The target is protocadherin-15 from Neognathae birds, possibly a single domain of the protein.

Target sequence: MDMNDYSPVFSKKLYRGMVAPDAVKGTVITTVSAEDQDPPGTPASRVRYKVDVVQFPYSASIFDVDENSGRVVTRVNLNEEPSTVFKLVVIAYDDGDPVKFNTTTVEIAVLQPSVIPRFTQDEYR

Starting minibinder: SEKLYKLYRRKFKRLMKKMMKEAAKKNGDSESKYTADIRLQNMEKEADEFLKKGRYSAAMKRGIIAFNHVYGENFTLKDFN

Co-folded model of the target and the binder:
């Protein structure tokens, strides 16, 4: 009887997101999604997410991923990191035996500190 | 400058290896040398973006943060100077 025949498959090889440097802790940047083709309702069909800490360890210390939803979030504000582009590797894994997994890359652009456009309404009196 | 970049790149490598040595004293050898070398290389590669921009202090601090995250440690810069 087949136990765990399929690894999770991400919807994209590369996800991209942008985040303001002053975004509060826990701000969602983007959402990754992976599907497993094993029969529904089996442990091998359940997909969870975690951050790889090996390839980009600093990124892994400042970004996280929700285990269940695949939401990629900030762990801290990024005021020390303006105008920086980070890469983060996210692992999707199942509950099968043996566990099967796959990875994707998330590219995260921390925006420059906001320079309020001179066309905003906050300058009217 | 090129001279300061090379100096701080060497300082960064020494800091990372020193932290690895201290962590091994506390916890013993729990991973292969090959795995440890790959992790250190990746920390160096990630820090290099800051070194190239002349952000030397930031690179050193971020290297400690990355190391602590990966190895479950709590080192600070003052532990080494």
């Amino acid at each position: 009887m087949d136990m765990n025949d399929y690894s999770p498959v991400f919807s994209k090889k590369l996800y991209r997101g942008m985040v303001a440097p002053d975004a509060v802790k826990g701000t969602v940047i983007t959402t990754v999604s992976a599907e497993d083709q094993d029969p529904p309702g089996t442990p091998a069909s359940r997909v969870r997410y975690k951050v790889d800490v090996v390839q980009f360890p600093y990124s892994a210390s400042i970004f996280d991923v929700d285990e269940n939803s695949g939401r990629v979030v900030t762990r801290v504000n990024l005021n020390e990191e303006p105008s920086t582009v980070f890469k983060l590797v996210v692992i999707a894994y199942d509950d099968g035996d043996p566990v099967k997994f796959n990875t994707t890359t998330v590219e995260i652009a921390v925006l420059q500190p906001s320079v309020i456009p001179r066309f905003t309404q906050d300058e009217y009196r | 400058s090129e001279k300061l970049y090379k100096l701080y790149r060497r300082k960064f490598k020494r800091l990372m290896k020193k932290m690895m040595k201290e962590a091994a004293k506390k916890n013993g050898d729990s991973e292969s040398k090959y795995t440890a070398d790959i992790r250190l290389q990746n920390m160096e590669k990630e820090a290099d973006e800051f070194l190239k921009k002349g952000r030397y202090s930031a690179a050193m601090k971020r290297g400690i943060i990355a190391f602590n995250h990966v190895y479950g440690e709590n080192f600070t810069l003052k532990d080494f100077n």

All structures and binding changes described here are computational predictions rather than experimental observations.

Step 1 makes A66→I/V70→K in helix 3 of the starting design, our first incumbent. A66 rests against the target's P57 and Y58, while V70 only grazes its V53 and P57. Taken as a pair, these mutations are predicted to leave the target far less tightly bound. The variant has no reliable placement, so the start stays. Isoleucine may crowd a snug site, or lysine may put charge against a nonpolar surface.

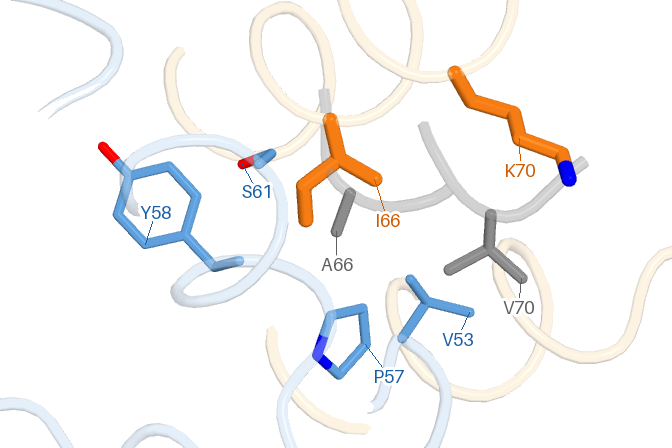
A66→I/V70→K near target V53, P57 and Y58, with old side chains gray, new ones orange and target residues blue. Throughout, dashed lines are the polar contacts of just the one model drawn; only those that persist from model to model count as bonds in the text.

Step 2 is R55→S/A66→Y. The binder's loop residue R55 hydrogen-bonds to the backbone of target E80, and A66 meets target P57 and Y58. Following these changes, the target is expected to be bound much worse, and they are dropped. No convincing complex emerges. Serine probably cannot span the distance that arginine does, and a tyrosine ring may not fit in place of a methyl group.

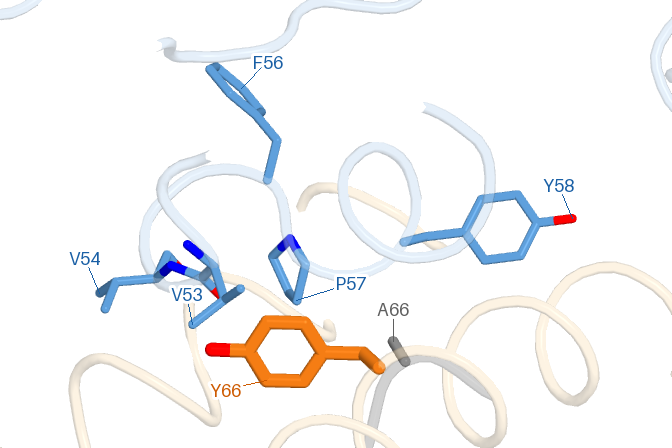
A66→Y near target P57 and Y58, overlaid on the incumbent's pose.

Step 3, R55→Y/H69→D, replaces the same link to target E80 along with H69 in helix 3, which touches the target's A60 and S61 and hydrogen-bonds to the A60 backbone. Assuming the binder acquires both, the modelled complex is far less stable, so the incumbent stands. The binding geometry is uncertain. If histidine is donating to a backbone carbonyl, a charged aspartate could not take over that job.

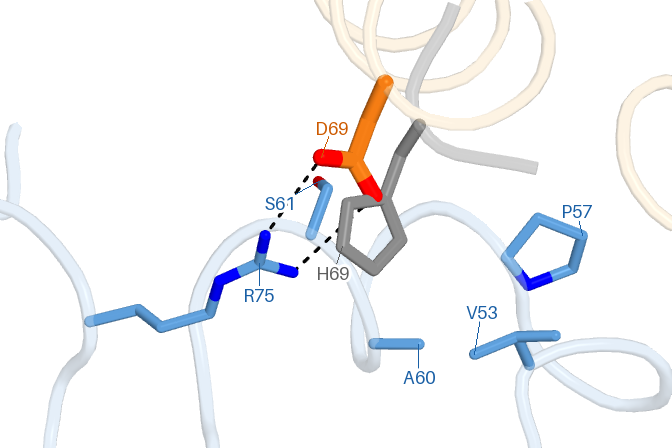
H69→D beside target A60 and S61.

Step 4 tries M43→L/R62→E. M43, in helix 2, leans on target P57. R62, in helix 3, lies against the target's Y58 and E81, forming a salt bridge with E81 and a hydrogen bond to the E80 backbone. As far as predicted binding goes, the pair is strongly detrimental and is discarded. It yields no trustworthy pose. Leucine is a mild substitution, so the likelier cause is a negative charge facing the target's glutamates.

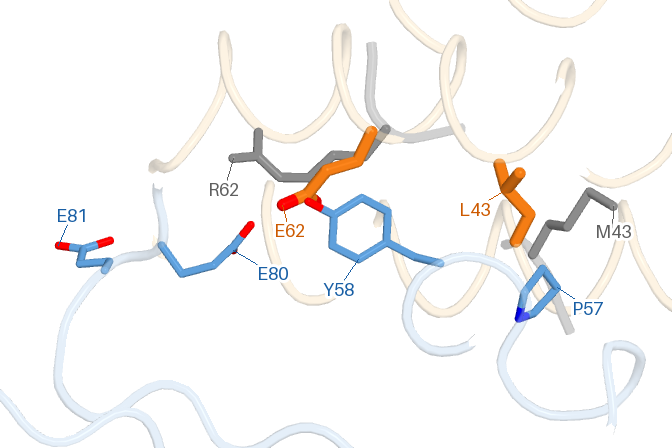
M43→L/R62→E with target P57, Y58, E80 and E81.

Step 5, R62→Y/A66→V, alters the arginine that pairs with target E81 and the alanine beside target P57 and Y58. This variant is computed to bind much worse and is set aside, with no dependable arrangement on the target. Tyrosine cannot make the salt bridge, and valine again enlarges position 66. Either could be responsible.

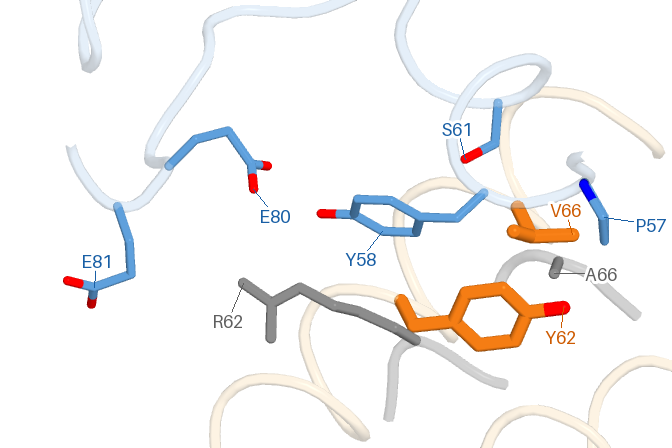
R62→Y/A66→V with target P57, Y58, E80 and E81.

Step 6 makes M43→D/E46→K in helix 2. M43 covers target P57. E46 lies along the target's F56, P57 and Y58, hydrogen-bonding to the backbone of Y58 and S59 and to the S59 side chain. Taken together, the mutations are predicted to loosen binding greatly, and neither is kept. The model cannot place the binder with confidence. A carboxylate can accept hydrogen bonds from backbone NH groups, which lysine cannot, and aspartate is probably a poor neighbor for a proline ring.

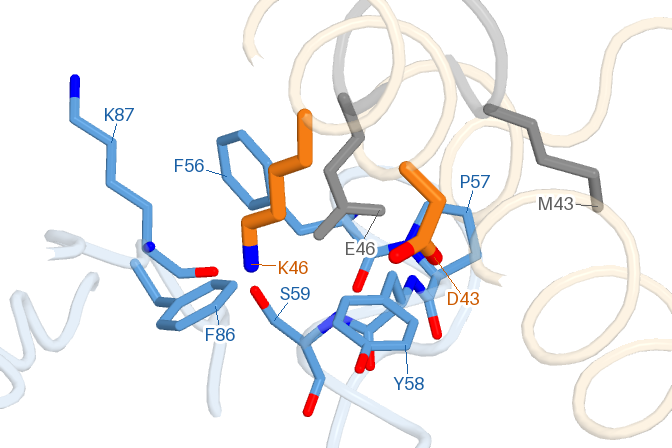
M43→D/E46→K near target F56 through S59, overlaid on the incumbent's pose.

Step 7 is N42→W/H69→L. N42, in helix 2, hydrogen-bonds to the backbone of target V54 and touches Q55, while H69 bonds to the backbone of target A60. With these in place, the target is expected to be bound far worse, so the start remains. No credible pose is found. Both replacements are largely hydrophobic, and they may cover backbone groups without supplying the partners those groups need.

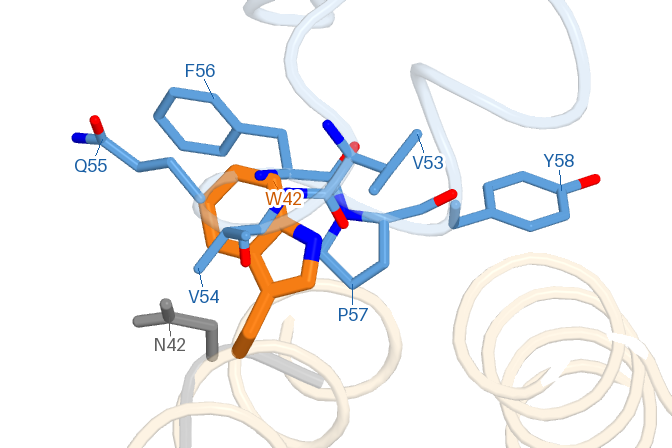
N42→W near target V54 and Q55, overlaid on the incumbent's pose.

Step 8 makes D29→G/I65→K. D29 sits in a loop with no persistent target contact, and I65, in helix 3, touches target Y58. Given both mutations, the complex is predicted to be more stable, and this variant becomes the incumbent. K65 keeps Y58 and extends to the target's S61 and I62, although R55 loses its bond to target E80 and R62 lies less closely against target E81. Lysine's long chain plausibly covers more surface while leaving its charge in water. G29 still makes no steady contact, but it could ease the loop's geometry, so the credit cannot be assigned.

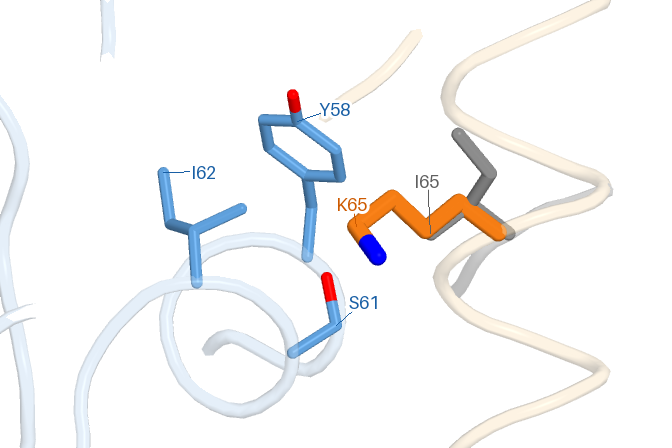
I65→K with target Y58, S61 and I62.

Step 9, M43→D/E46→N, changes the methionine on target P57 and the glutamate bonded to the backbone of target Y58 and S59. For binding, the combination is computed to be highly detrimental and is rejected. It has no well-defined pose. Asparagine can accept hydrogen bonds but is shorter and uncharged. Because M43→D is present here as in step 6, we cannot tell how much position 46 contributes.

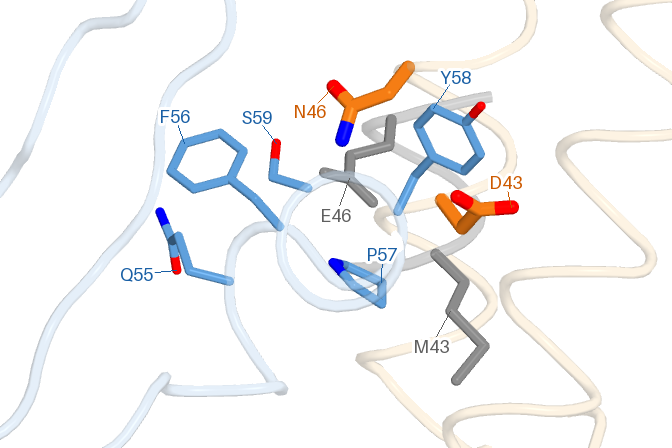
M43→D/E46→N with target F56 through S59.

Step 10 tries R62→E/H69→F. R62 touches target Y58, bonds to the E80 backbone and pairs with E81, while H69 holds target A60 and S61. The variant is predicted to bind much worse, leaving the incumbent in place. The binder shifts. E62 retains Y58 but sits near the like-charged target E80, and F69 touches the target's V53, A60, S61 and R75 without a hydrogen bond. The binder's R39 gains target V53, but N42, E46 and K65 each lose contact surface. Extra nonpolar contact apparently cannot offset repulsion and lost polar bonds.

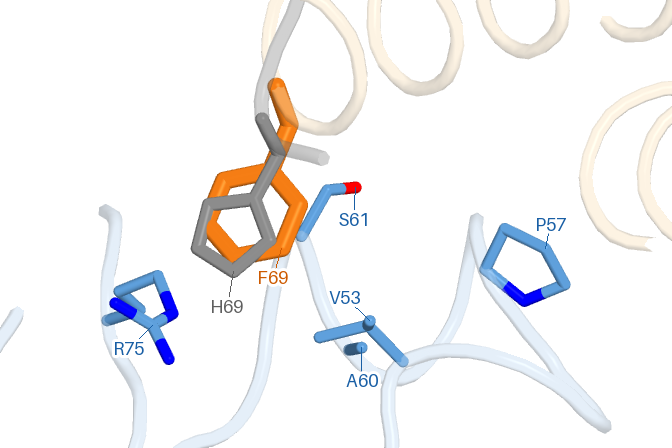
H69→F with target V53, A60, S61 and R75.

Step 11 is N27→K/F67→L, in helices 1 and 3 respectively. Neither original residue touches the target consistently. Taken as a pair, the mutations are predicted to give tighter binding, and both pass into the new incumbent. The new side chains also lack steady target contacts. Elsewhere, the binder's I38 now meets target V54, and R39 bonds to the backbone of target V53 and touches P57, while N42 lies less closely against V54. A small adjustment of the binder's helices might be responsible, but the contacts do not reveal the cause.

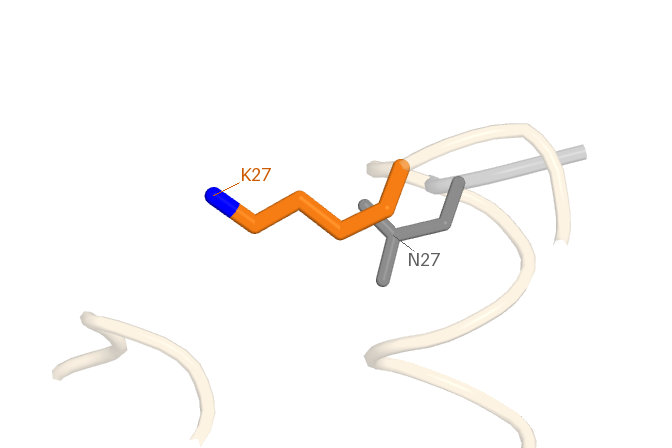
N27→K, with no target residue near enough to be drawn.

Step 12 makes E46→W/K65→A. E46 runs along target F56, P57 and Y58 and bonds to the Y58 backbone, while K65 spans target Y58, S61 and I62. After this change, the target is expected to be bound far worse, and the incumbent is retained. W46 touches only Y58, and A65 has no lasting contact. The binder's T35, N42 and F50 gain contacts with target V54, Q55 and P82 respectively, but R62, A66 and H69 give up contact with target F86, P57 and A60. Probably tryptophan cannot reproduce the carboxylate's bonding, and alanine is too short to reach.

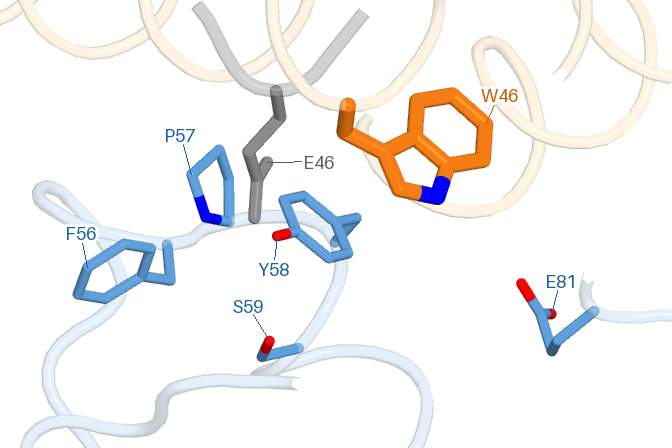
E46→W with target F56 through S59 and E81.

Step 13, E46→Y/F50→L, replaces the glutamate bonded to target Y58 and a helix 2 phenylalanine that just brushes target E81. Should the binder acquire both, the modelled complex is much less stable, so they are not adopted. Its placement is unreliable. Since F50 contributes little direct contact, suspicion falls on the aromatic ring at 46.

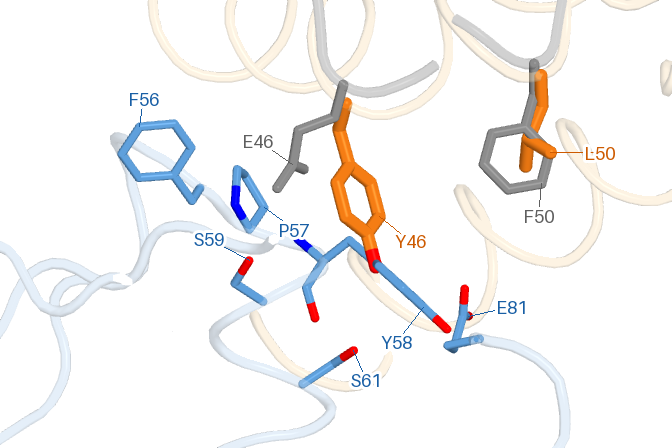
E46→Y/F50→L near target Y58, S59 and E81, overlaid on the incumbent's pose.

Step 14 is R39→F/R62→K. R39, in helix 2, bonds to the backbone of target V53 and touches P57. R62 lies against target Y58 and F86 and pairs with E81. In terms of predicted binding, the pair is detrimental and is not kept, though the loss is smaller than in the other setbacks. F39 keeps P57 but loses the hydrogen bond. K62 keeps Y58 and bonds to target S83, giving up F86 and the salt bridge. The binder's N42 gains contact with target V54 and P57 as I38 leaves V54. Positive charge alone seems insufficient to reproduce arginine's contacts at 62, though F39 may share the blame.

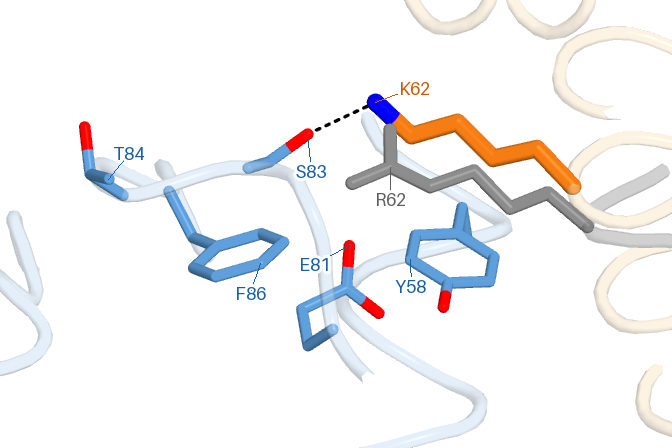
R62→K with target Y58, E81, S83 and F86.

Step 15 tries N42→A/H69→E. N42 bonds to the backbone of target V54, and H69 bonds to that of target A60 while also touching S61 and R75. This variant is computed to bind far worse and is dropped. No clear pose results. Alanine has no polar side chain to offer, and any attraction between glutamate and target R75 is apparently not enough to compensate.

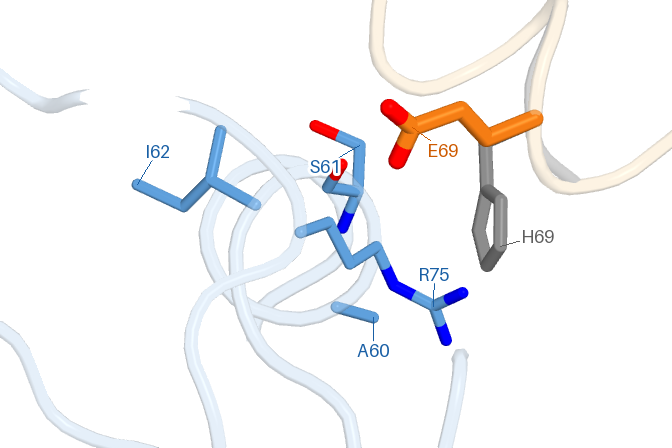
H69→E near target A60, S61 and R75, overlaid on the incumbent's pose.

Step 16, K65→Q/H69→Y, changes neighbors on helix 3 that together cover the target's Y58, A60, S61, I62 and R75. Jointly, they are predicted to make binding much weaker, and the incumbent holds. The binder moves: Q65 touches target P57 and Y58 and bonds to their backbone, while Y69 has no steady contact. New contacts appear, including a bond from the binder's R55 to target T84, but R39, E46 and R62 lose contact with target P57, Y58 and F86 respectively. The new bonds seem to belong to a poorer overall fit.

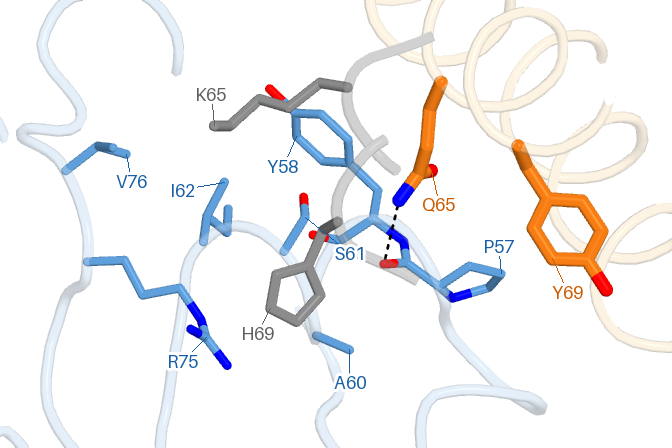
K65→Q/H69→Y with target P57, Y58, A60, S61, I62 and R75.

Step 17 makes E46→S/F50→H, replacing the glutamate that lies along target F56 through Y58 and the phenylalanine at the edge of target E81. Following these mutations, the target is expected to be bound much worse, and both are discarded. The pose is left in doubt. Serine is polar but probably too short to reach the backbone. Large or small, no replacement tried at 46 has preserved predicted binding.

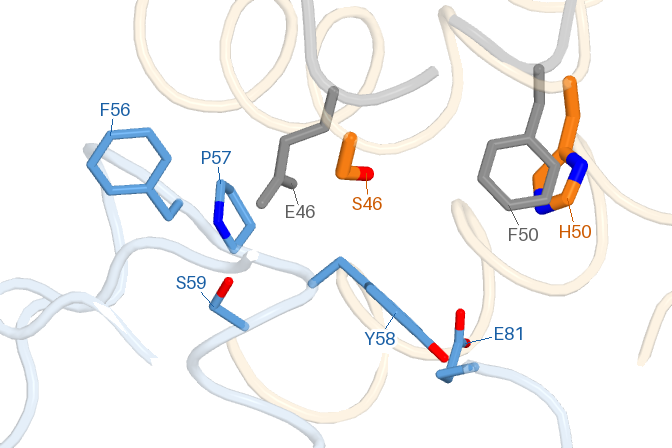
E46→S/F50→H near target F56 through S59 and E81, overlaid on the incumbent's pose.

Step 18 is R62→I/Y71→F. R62 engages target Y58, E81 and F86, whereas Y71, in helix 3, has no regular target contact. With both changes, the complex is predicted to be far less stable, so nothing is carried forward. The model settles on no dependable pose. Isoleucine lacks arginine's reach and charge, making it a likelier cause than the loss of a hydroxyl at 71.

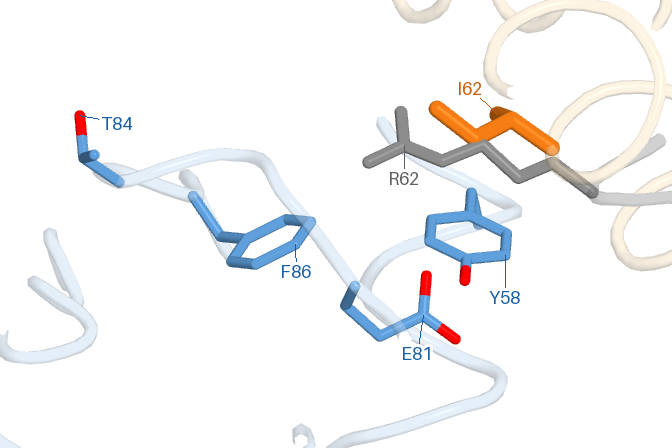
R62→I with target Y58, E81 and F86.

Step 19 tries N42→T/M43→H. N42 contacts the target's Q55 and V54 backbone, and M43 rests on target P57. As far as computed binding goes, this is strongly detrimental, and the incumbent stays. The complex is poorly defined. Threonine may not reach the backbone as asparagine does, and histidine is stiffer and more polar than methionine.

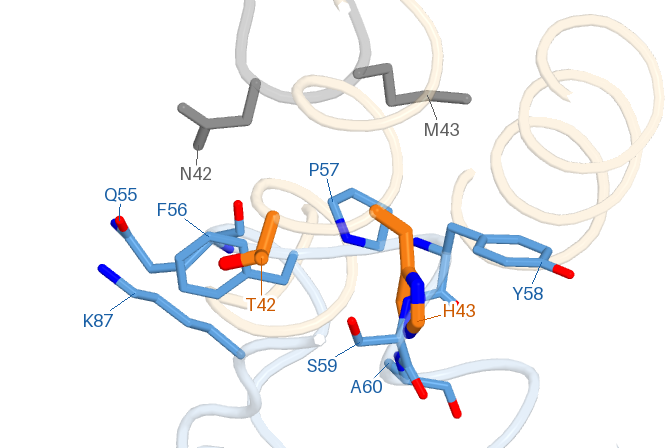
N42→T/M43→H near target Q55, F56 and P57, overlaid on the incumbent's pose.

The best design overall comes from step 11 and carries N27→K/D29→G/I65→K/F67→L. It is predicted to bind far better than the start, with a confidently modelled interface.

Final minibinder: SEKLYKLYRRKFKRLMKKMMKEAAKKKGGSESKYTADIRLQNMEKEADEFLKKGRYSAAMKRGIKALNHVYGENFTLKDFN

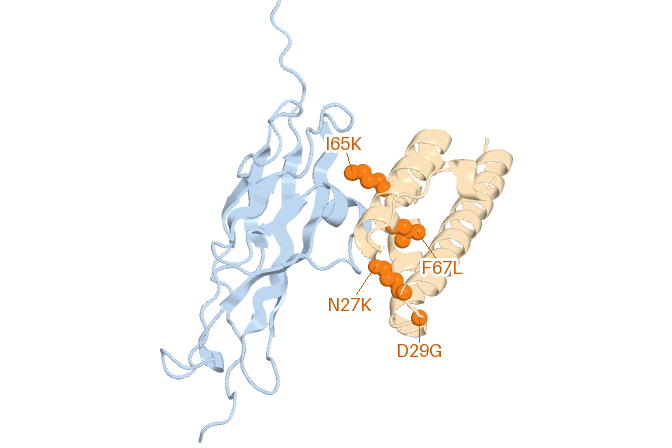
The whole final complex, with the target pale blue, the binder pale orange and side chains that differ from the start as orange spheres.

The predictions favor a binder whose helices 2 and 3 close around the target's P57 and Y58. That center appears to suit a flexible nonpolar M43, a small A66 and a long K65 that also reaches target S61 and I62, with I38 and V70 covering target V54 and V53 nearby. Around it, the target's exposed backbone calls for polar side chains of the right length: R39 for target V53, N42 for V54, E46 for Y58 and H69 for A60. Arginine is favored at binder position 62, where it can both lie against target Y58 and F86 and pair with E81.

The predictions disfavor added bulk at binder position 66, negative charge at 43, 62 or 69, and replacement of the backbone-bonding residues, even by side chains that offer more surface. Positions away from the interface are worth varying, since both predicted gains include them. Every step changes two residues, so these preferences are inferences from pairs rather than isolated effects.